# Tuning a minibinder against Lachnellula MMF1, change by change

The target is the mitochondrial protein MMF1 from Lachnellula, and the sequence used here may cover just one domain of it.

Target sequence: MFVLSKTGTSIGSQNAFSRAILRTTLSSTRVQQRAFASSRSRMVSGSSPTTPILSKNAMPPVGPYSQAMKTPHAIYCSGQLPADAQGNLVEGSMGEKTAACLKAISAVLTEADSSLDKIVKVQIFLTDMKDFGEMNAEYEKWIKHKPARSCVAVRQLPKGVDLEIECIAIP

The starting design is a helical minibinder of 78 residues: DKEAEDRRAERAIRNARDLDEAKTLFYQYGPGHSRGIRALKALRRFLYRAVDRARTPEEADELFRALRELNRRIEAAQ

Backbone model:
């Protein structure tokens, strides 16, 4: 009774969200176990196909590319401009733009059944290295596991922005 | 009338002060009334604002998982 009461109390105020999230997690675990066994059999005959990723919570592609391509071994994310969850460009400090890029990457990785903590490589494009310190101060709040990284300044970026971030993550 | 209930739910949720109140109002319009697309979109608006305020990767991850599920529900209700 006491244990059941605590369980009910801890999820009672957000039941539909909590149940949906829990079902997704449980389904993912069961699917992972079955997919693991099934993938072992089929991997003898070849690799799984690549999967384009499209998150409705990041800027839609504005050209002939996908937000990410998921393969069996890695997720290759296109660069993200500083945009909010609806895909509108963010104006503000370099710190706010850095957070916006990383949130957009988080949206895309979530759609790919991954997360920011699974990033293994980051590429940062600035238009001016004077912004490196402010970008880096915000970046380290979001990316704590120290993946491989390059940062360069380029002449121009799409839509005239001053920051773009891309990454590679594992599933 | 399901459309009238959905419009009432939408108006109530739109007037909520925060995400917690919006969730409470969403549940009060019936757990089985999940196909109200206006109410779903009203709740999604609060989730987007929460994403804009997110300060940690864990907050963002949780919110984007919720948004992914909510978008699936909206798609199914169209």
């Amino acid at each position: 009774m006491f244990v059941l009461s605590k369980t009910g109390t801890s999820i009672g105020s957000q039941n539909a969200f909590s149940r949906a999230i829990l079902r997704t997690t449980l389904s993912s675990t069961r699917v992972q176990q079955r997919a693991f066994a099934s993938s072992r059999s089929r991997m003898v005959s070849g690799s799984s196909p690549t999967t384009p990723i499209l998150s409705k919570n990041a800027m839609p592609p504005v050209g002939p590319y996908s937000q990410a391509m998921k393969t069996p071994h890695a997720i290759y994310c296109s660069g993200q401009l500083p945009a909010d969850a609806q895909g509108n460009l963010v104006e503000g400090s370099m710190g706010e733009k850095t957070a916006a890029c990383l949130k957009a990457i988080s949206a895309v990785l979530t759609e790919a059944d991954s997360s920011l903590d699974k990033i293994v490589k980051v590429q940062i494009f600035l238009t001016d290295m004077k912004d490196f310190g402010e970008m880096n101060a915000e970046y380290e709040k979001w990316i704590k596991h120290k993946p491989a990284r390059s940062c360069v300044a380029v002449r121009q970026l799409p839509k005239g922005v001053d920051l773009e971030i891309e990454c590679i993550a594992i599933p | 009338d399901k459309e009238a209930e959905d419009r009432r739910a939408e108006r109530a949720i739109r007037n909520a002060r925060d995400l917690d109140e919006a969730k409470t109002l969403f549940y009060q319009y019936g757990p089985g009334h999940s196909r109200g697309i206006r109410a779903l979109k009203a709740l999604r608006r609060f989730l987007y604002r929460a994403v804009d305020r997110a300060r940690t990767p864990e907050e963002a991850d949780e919110l984007f998982r919720a948004l992914r599920e909510l978008n699936r529900r909206i798609e199914a209700a169209q």

The site centres on a target helix carrying Lys103, Ser106, Ala107, Thr110 and Glu111. Around it lie the target's Trp142 and loop residues Lys56, Asn57, Ala85, Gln86 and Asp113. The binder meets this surface mainly with helices 3 and 4, and also touches the target's Phe17.

Every structure and every verdict on binding here comes from computation, with no experimental measurement behind it. A script picks the changes, all in the binder, and each trial is compared with the baseline, meaning the best design so far.

## Trial 1: Tyr48 to Trp

Changing Tyr48 to Trp raises predicted affinity. On helix 3, the tyrosine hydrogen-bonds to the target's Asn57 and rests against its Ala85 and Gln86. Tryptophan does both jobs too, offering a ring NH and a broader flat face, which plausibly covers this loop surface better.

Elsewhere, binder Tyr27 picks up the target's Ala20, and binder Asp52 settles against the target's Asp84 despite their matching charges. Trp48 joins the baseline.

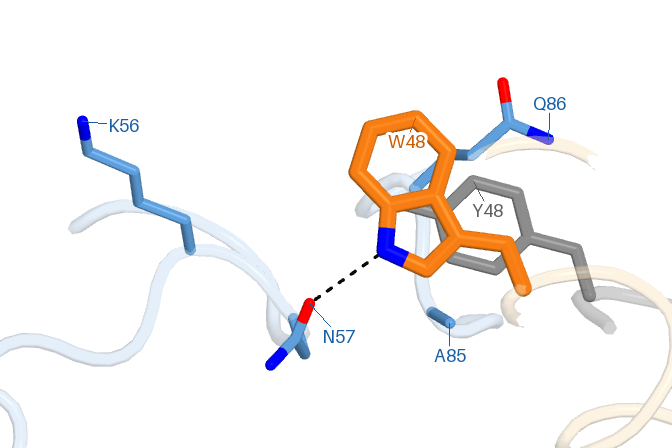
Tyr48 to Trp beside target Lys56, Asn57, Ala85 and Gln86, with the old side chain in gray, the new one in orange and target residues in blue. Each close-up shows one of several predicted models, with close polar atoms joined by dashes; the text follows the consensus of the predictions, so the two can differ.

## Trial 2: Phe64 to Thr

With Phe64 changed to Thr, the design scores far below the baseline. The phenylalanine sits on helix 4 in the middle of the interface, spanning the target's Asn57, Lys103, Ser106, Ala107 and Thr110. The variant has no reliably predicted binding mode, so there are no new contacts to inspect.

Threonine probably gives up that packing without supplying a useful replacement, and its branched side chain is also a poor fit for helices. Phe64 stays.

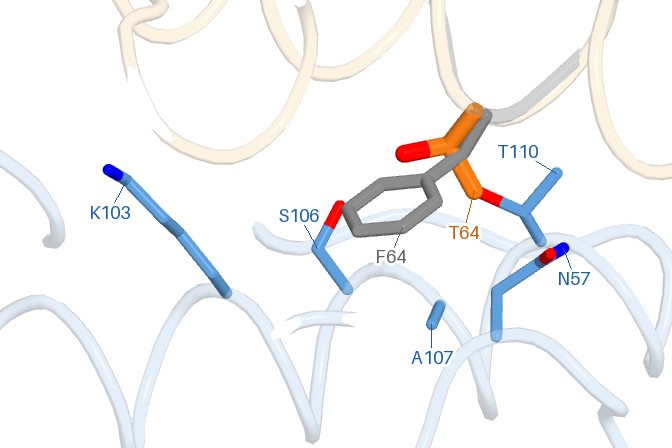
Phe64 to Thr, with the variant laid onto the earlier pose near target Asn57, Lys103, Ser106, Ala107 and Thr110.

## Trial 3: Leu19 to Tyr, Glu58 to Leu

Leu19 to Tyr together with Glu58 to Leu sends predicted affinity sharply down. Leu19, on helix 2, only grazes the target's Gln14, while Glu58, on helix 4, has no lasting partner on the target. The variant cannot be placed with confidence. The old contacts do not explain so large a loss, and neither change can be blamed individually. Both are dropped.

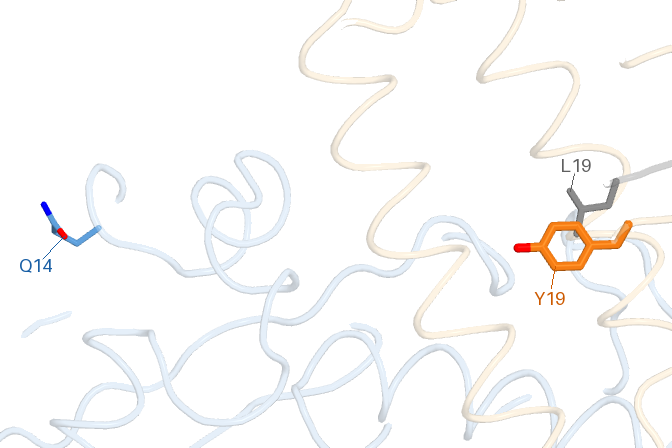
Leu19 to Tyr, shown with target Gln14.

## Trial 4: Arg55 to Glu, Ala66 to Phe

The pairing of Arg55 to Glu and Ala66 to Phe outperforms the baseline in silico. Position 55, in the loop between helices 3 and 4, just brushes the target's Trp142 with either charge. Ala66 on helix 4 lightly touches the target's Phe17 and Ser18, whereas Phe66 makes no consistent contact.

The pose moves, and binder Lys23, Tyr27 and Leu43 lose their packing against the target's Phe17 and Ala20, which suggests that patch is dispensable. No new contact at either changed position accounts for the gain. Both changes are carried forward.

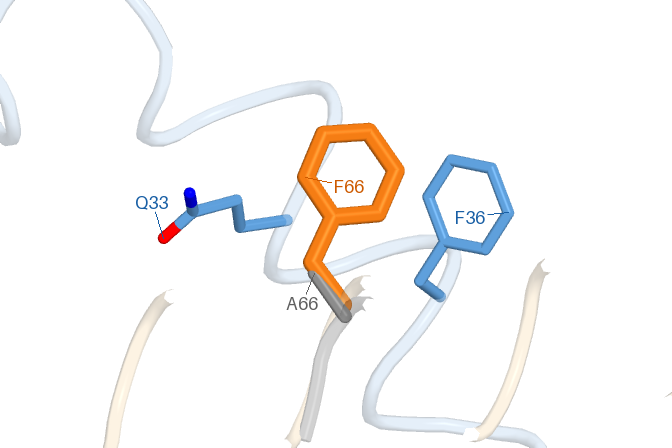
Ala66 to Phe, with the old binder laid onto the new pose near target Gln33 and Phe36.

## Trial 5: Trp48 to Ser, Phe64 to Tyr, Arg73 to Phe

Combining Trp48 to Ser, Phe64 to Tyr and Arg73 to Phe underperforms badly in silico. Ser48 keeps none of the tryptophan's contacts with the target's Asn57, Ala85 and Gln86. Tyr64 retains the phenylalanine's packing and adds a hydrogen bond to the backbone of target Lys103. Phe73 on helix 4 finds the target's Thr25 and Leu26, where arginine had no stable contact.

As the pose shifts, binder Asp52 loses its hydrogen bond to the target's Ala85 backbone, and binder Asn71 loses its own to target Asn57. Removing the large ring at 48 is a likely cause, though it is not tested alone. The baseline stands.

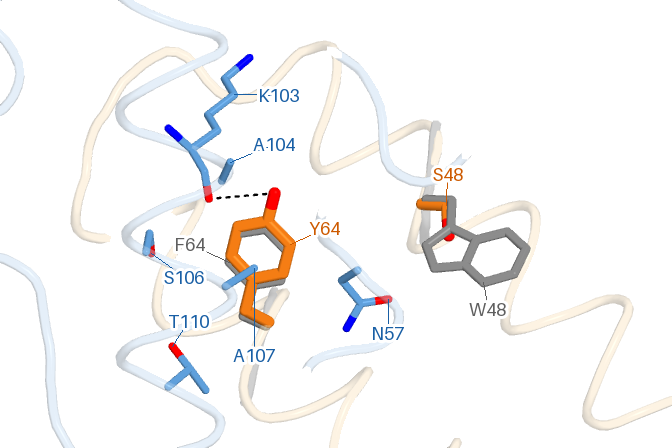
Phe64 to Tyr and Trp48 to Ser, with the old binder laid onto the new pose near target Asn57, Lys103, Ser106, Ala107 and Thr110.

## Trial 6: Val51 to Asn, Leu67 to Tyr, Glu69 to Ile

Predicted affinity falls steeply with Val51 to Asn, Leu67 to Tyr and Glu69 to Ile. In the baseline, Val51 on helix 3 hydrogen-bonds through its backbone to the target's Lys103. On helix 4, Leu67 leans on the target's Asn57 and Glu69 has no regular partner.

No dependable pose emerges for the variant. Asparagine has the same backbone carbonyl as valine, so any harm at 51 would be indirect, perhaps through local packing. Tyrosine may also be too bulky at 67. None of these changes is kept.

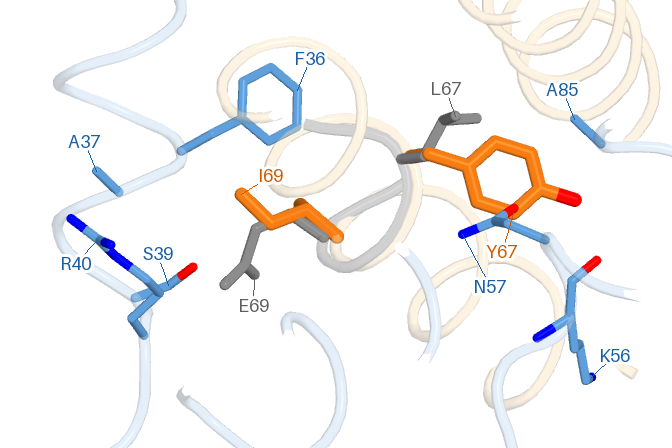
Leu67 to Tyr and Glu69 to Ile, with the variant laid onto the earlier pose near target Phe36, Arg40, Lys56, Asn57 and Ala85.

## Trial 7: Glu62 to Arg, Phe64 to Ser

The variant carrying Glu62 to Arg and Phe64 to Ser scores far below the baseline. Glu62 on helix 4 has no steady contact to lose, but Phe64 covers the centre of the site, and the variant's placement is uncertain. As with threonine, a short hydroxyl side chain may be unable to replace the ring, although the charge reversal at 62 could contribute. The pair is discarded.

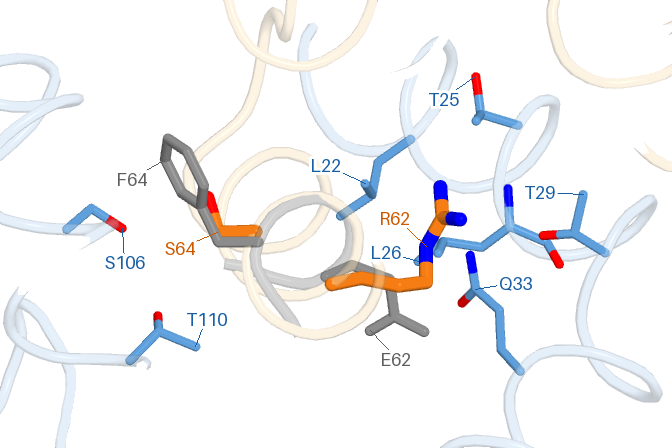
Phe64 to Ser and Glu62 to Arg, with the variant laid onto the earlier pose near target Leu22, Thr25, Leu26, Ser106 and Thr110.

## Trial 8: Pro57 to Ala, Phe64 to Tyr, Leu67 to Met

Pro57 to Ala, Phe64 to Tyr and Leu67 to Met, all on helix 4, together cause a large fall in predicted affinity. Locally, little seems lost. Ala57 keeps the proline's contact with target Trp142 and adds target Leu116, while Tyr64 and Met67 touch the same residues as their predecessors. Binder Asp61 even gains hydrogen bonds to the target's Ser106 and packing against its Thr110.

However, the binder moves, breaking the hydrogen bonds from its Trp48 to target Asn57 and from its Asp52 to the target's Ala85 backbone. Gains along helix 4 apparently cannot make up for loosening helix 3. The baseline is unchanged.

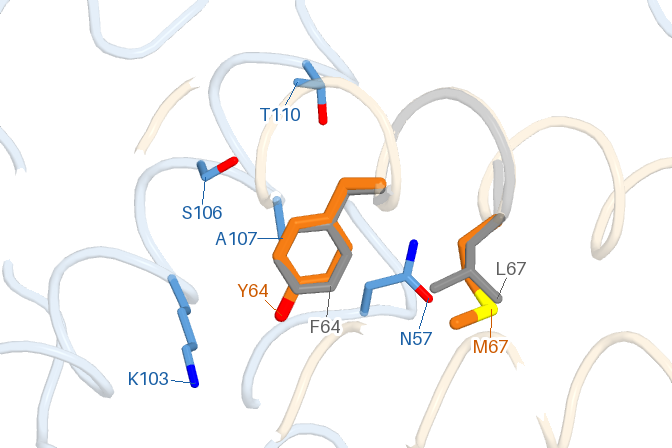
Phe64 to Tyr and Leu67 to Met, with the old binder laid onto the new pose near target Asn57, Lys103, Ser106, Ala107 and Thr110.

## Trial 9: Phe46 to Glu, Glu55 to Arg, Phe64 to Leu

A design with Phe46 to Glu, Glu55 to Arg and Phe64 to Leu heavily underperforms in silico. Phe46 on helix 3 has no persistent target contact, Glu55 only skims the target's Trp142, and the variant yields no trustworthy pose. Leucine may not reproduce the ring's fit at 64, or a charge at 46 may disturb the binder's own fold. The return to Arg55 further clouds the cause, and all three changes are set aside.

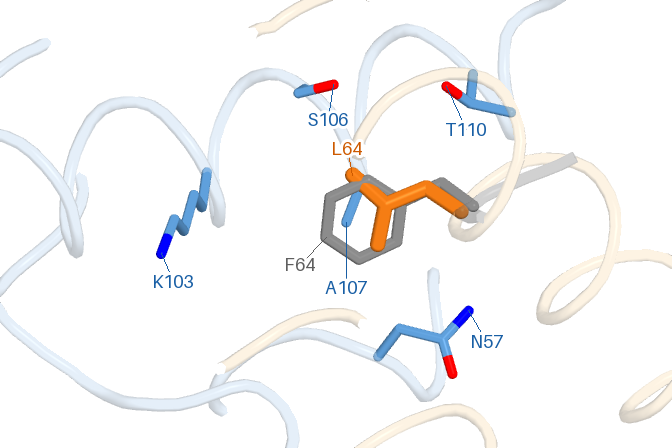
Phe64 to Leu, with the variant laid onto the earlier pose near target Asn57, Lys103, Ser106, Ala107 and Thr110.

## Trial 10: Glu69 to Gln, Glu75 to Met

Glu69 to Gln plus Glu75 to Met leaves predicted affinity about level. Neither residue at 69 engages the target consistently. Near the end of helix 4, Glu75 forms a salt bridge with the target's Lys56, which methionine reduces to a glancing touch as the pose shifts. That bridge seems to add little, as is common for exposed charge pairs at an interface's edge. The baseline keeps both glutamates.

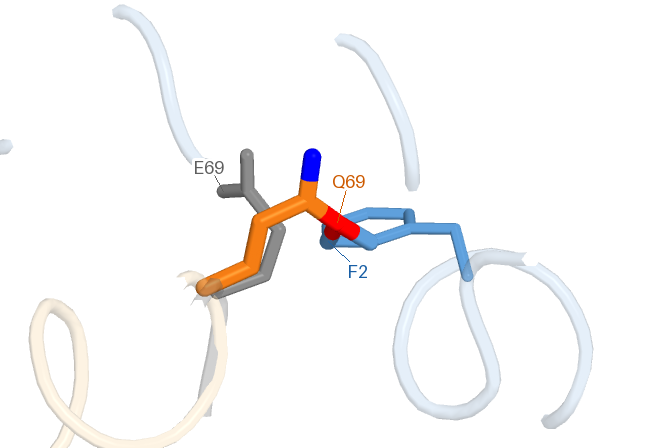
Glu69 to Gln, with the old binder laid onto the new pose near target Phe2.

## Trial 11: Leu47 to Ala, Phe64 to Asn, Arg68 to Lys

With Leu47 to Ala, Phe64 to Asn and Arg68 to Lys, the design scores above the baseline. Position 47 on helix 3 has no steady target contact before or after. Asn64 gives up the ring's contacts with target Asn57 and Lys103, but still lies against Ser106, Ala107 and Thr110 and now hydrogen-bonds to Ser106. Its amide may pair with this fairly polar surface in a way that shorter hydroxyl side chains or leucine cannot.

Lys68 on helix 4 preserves the arginine's hydrogen bonds to the backbone of target Thr110 and Glu111 and its salt bridge to Asp113. It still rests on Glu111, but without a salt bridge. In the shifted pose, binder Val51 gains packing against target Ala85 and Lys103, and binder Asp52 against target Asp84. The credit belongs to the three changes as a set, and all enter the baseline.

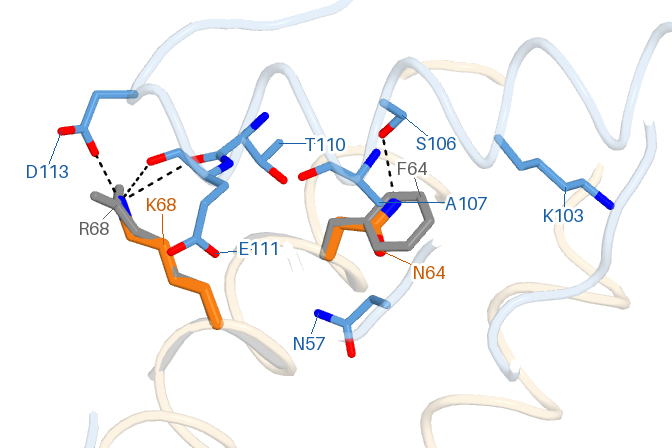
Phe64 to Asn and Arg68 to Lys, with the old binder laid onto the new pose near target Lys103, Ser106, Thr110, Glu111 and Asp113.

## Trial 12: Asp61 to Met, Asn64 to Ala, Leu67 to Gln

Predicted affinity drops a long way with Asp61 to Met, Asn64 to Ala and Leu67 to Gln. In the baseline, Asp61 on helix 4 hydrogen-bonds to the target's Ser106 and Leu116 backbone, and nestles against Thr110, Ser115 and Leu116. Methionine makes only faint contact there. Ala64 also loses its bond to target Ser106, retaining just Thr110.

Gln67 adds a hydrogen bond to target Asn57, but the pose moves, pulling binder Val51 off target Lys103 and binder Asp52 off target Asp84. Losing the polar network around Ser106 is the most plausible explanation. These changes are rejected.

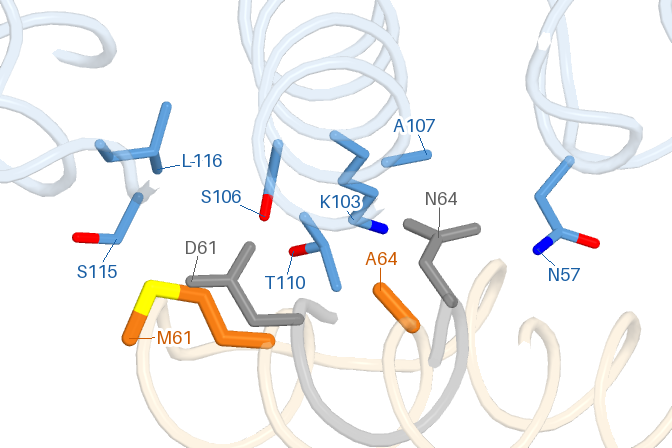
Asp61 to Met and Asn64 to Ala, shown with target Ser106, Ala107, Thr110, Ser115 and Leu116.

## Trial 13: Glu58 to Lys

Glu58 to Lys scores about the same as the baseline. The glutamate makes only marginal contact with the target's Lys144, and in the shifted pose lysine has no stable partner. Charge at this peripheral position appears to matter little, and Glu58 remains.

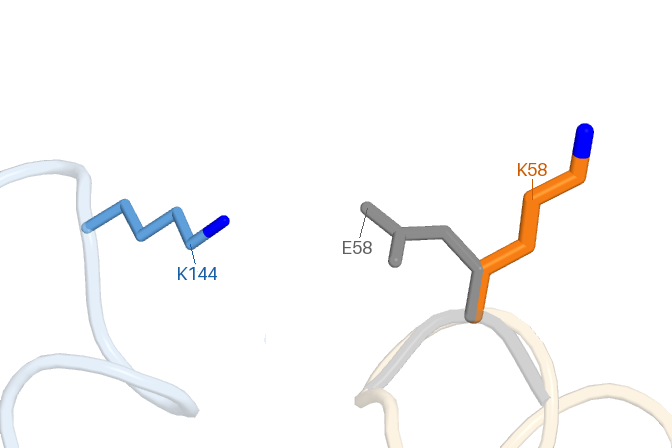
Glu58 to Lys, shown with target Lys144.

## Trial 14: Lys2 to Arg, Glu75 to Asp

Lys2 to Arg with Glu75 to Asp performs on a par with the baseline in silico. Position 2 on helix 1 makes no lasting target contact either way. Glu75 now only grazes the target's Lys56, and aspartate restores a salt bridge there. The flat result agrees with trial 10, where removing the bridge costs nothing evident. Neither change is adopted.

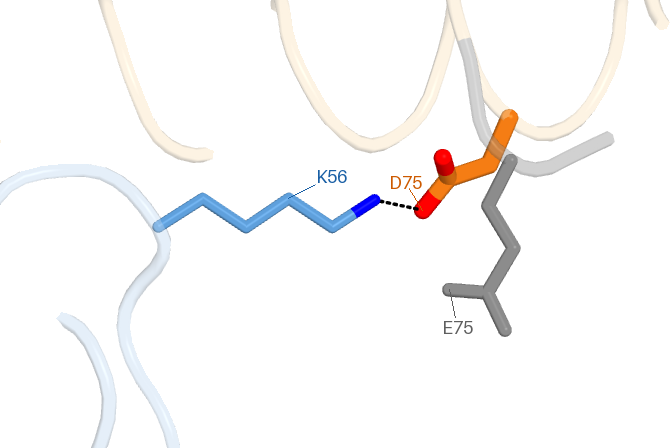
Glu75 to Asp, shown with target Lys56.

## Trial 15: Lys23 to Ile, Glu75 to Asp

Predicted affinity holds roughly steady with Lys23 to Ile and Glu75 to Asp. The pose shifts, and Ile23 on helix 2 meets the target's Leu22, where lysine had no regular contact. Asp75 again bridges to target Lys56. Both additions seem too peripheral to help, so the baseline stays.

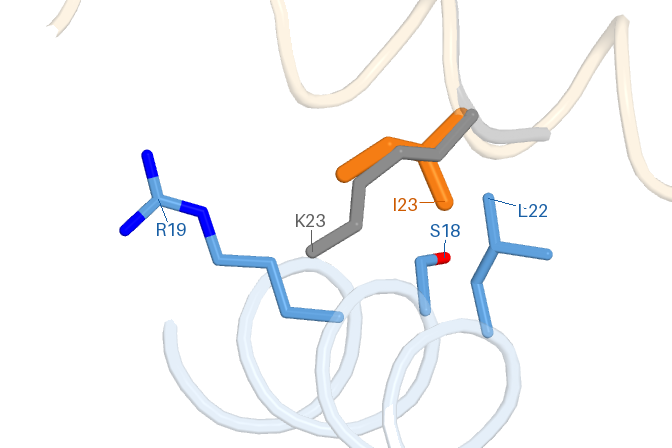
Lys23 to Ile, with the old binder laid onto the new pose near target Ser18, Arg19 and Leu22.

## What this target wants from a binder

The best design is the one from trial 11: DKEAEDRRAERAIRNARDLDEAKTLFYQYGPGHSRGIRALKALRRFAWRAVDRAETPEEADELNRFLKELNRRIEAAQ

It carries Leu47 to Ala, Tyr48 to Trp, Arg55 to Glu, Phe64 to Asn, Ala66 to Phe and Arg68 to Lys. It scores far above the start, and its interface is predicted with confidence.

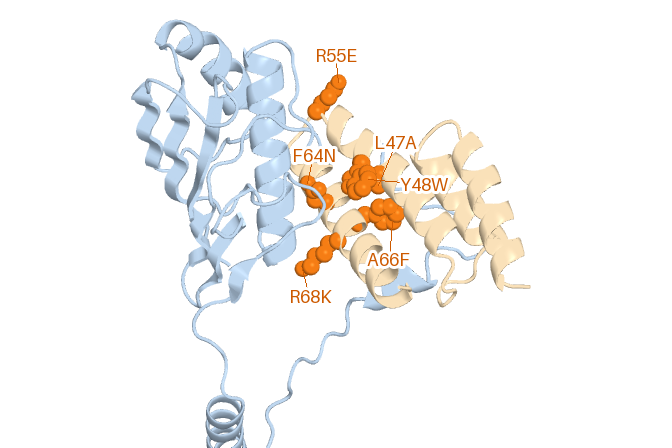
The whole final complex, with the target in pale blue, the binder in pale orange and side chains that differ from the start as orange spheres.

On helix 3, the predictions favor a large aromatic hydrogen-bond donor at 48, facing target Asn57, Ala85 and Gln86. Trp48 is the only improvement isolated by a single change. Nearby, the backbone of binder Val51, Asp52 and Ala54 holds the target's Lys103.

On helix 4, they favor compact polar partners for target Ser106, namely Asp61 and Asn64, and a positive residue at 68 reaching target Thr110, Glu111 and Asp113. Binder Pro57 and Ala60 cover target Trp142, while binder Leu67 and Asn71 meet target Asn57.

Position 64 calls for the most care. Phe works in the models, as does Asn alongside Ala47 and Lys68. Thr is strongly disfavored on its own, and Ser, Ala, Leu and Tyr appear only in combinations that score far lower. The predictions also argue against changes that detach helix 3 from the target's loops, and show little reward for tuning edge charges at 58 or 75.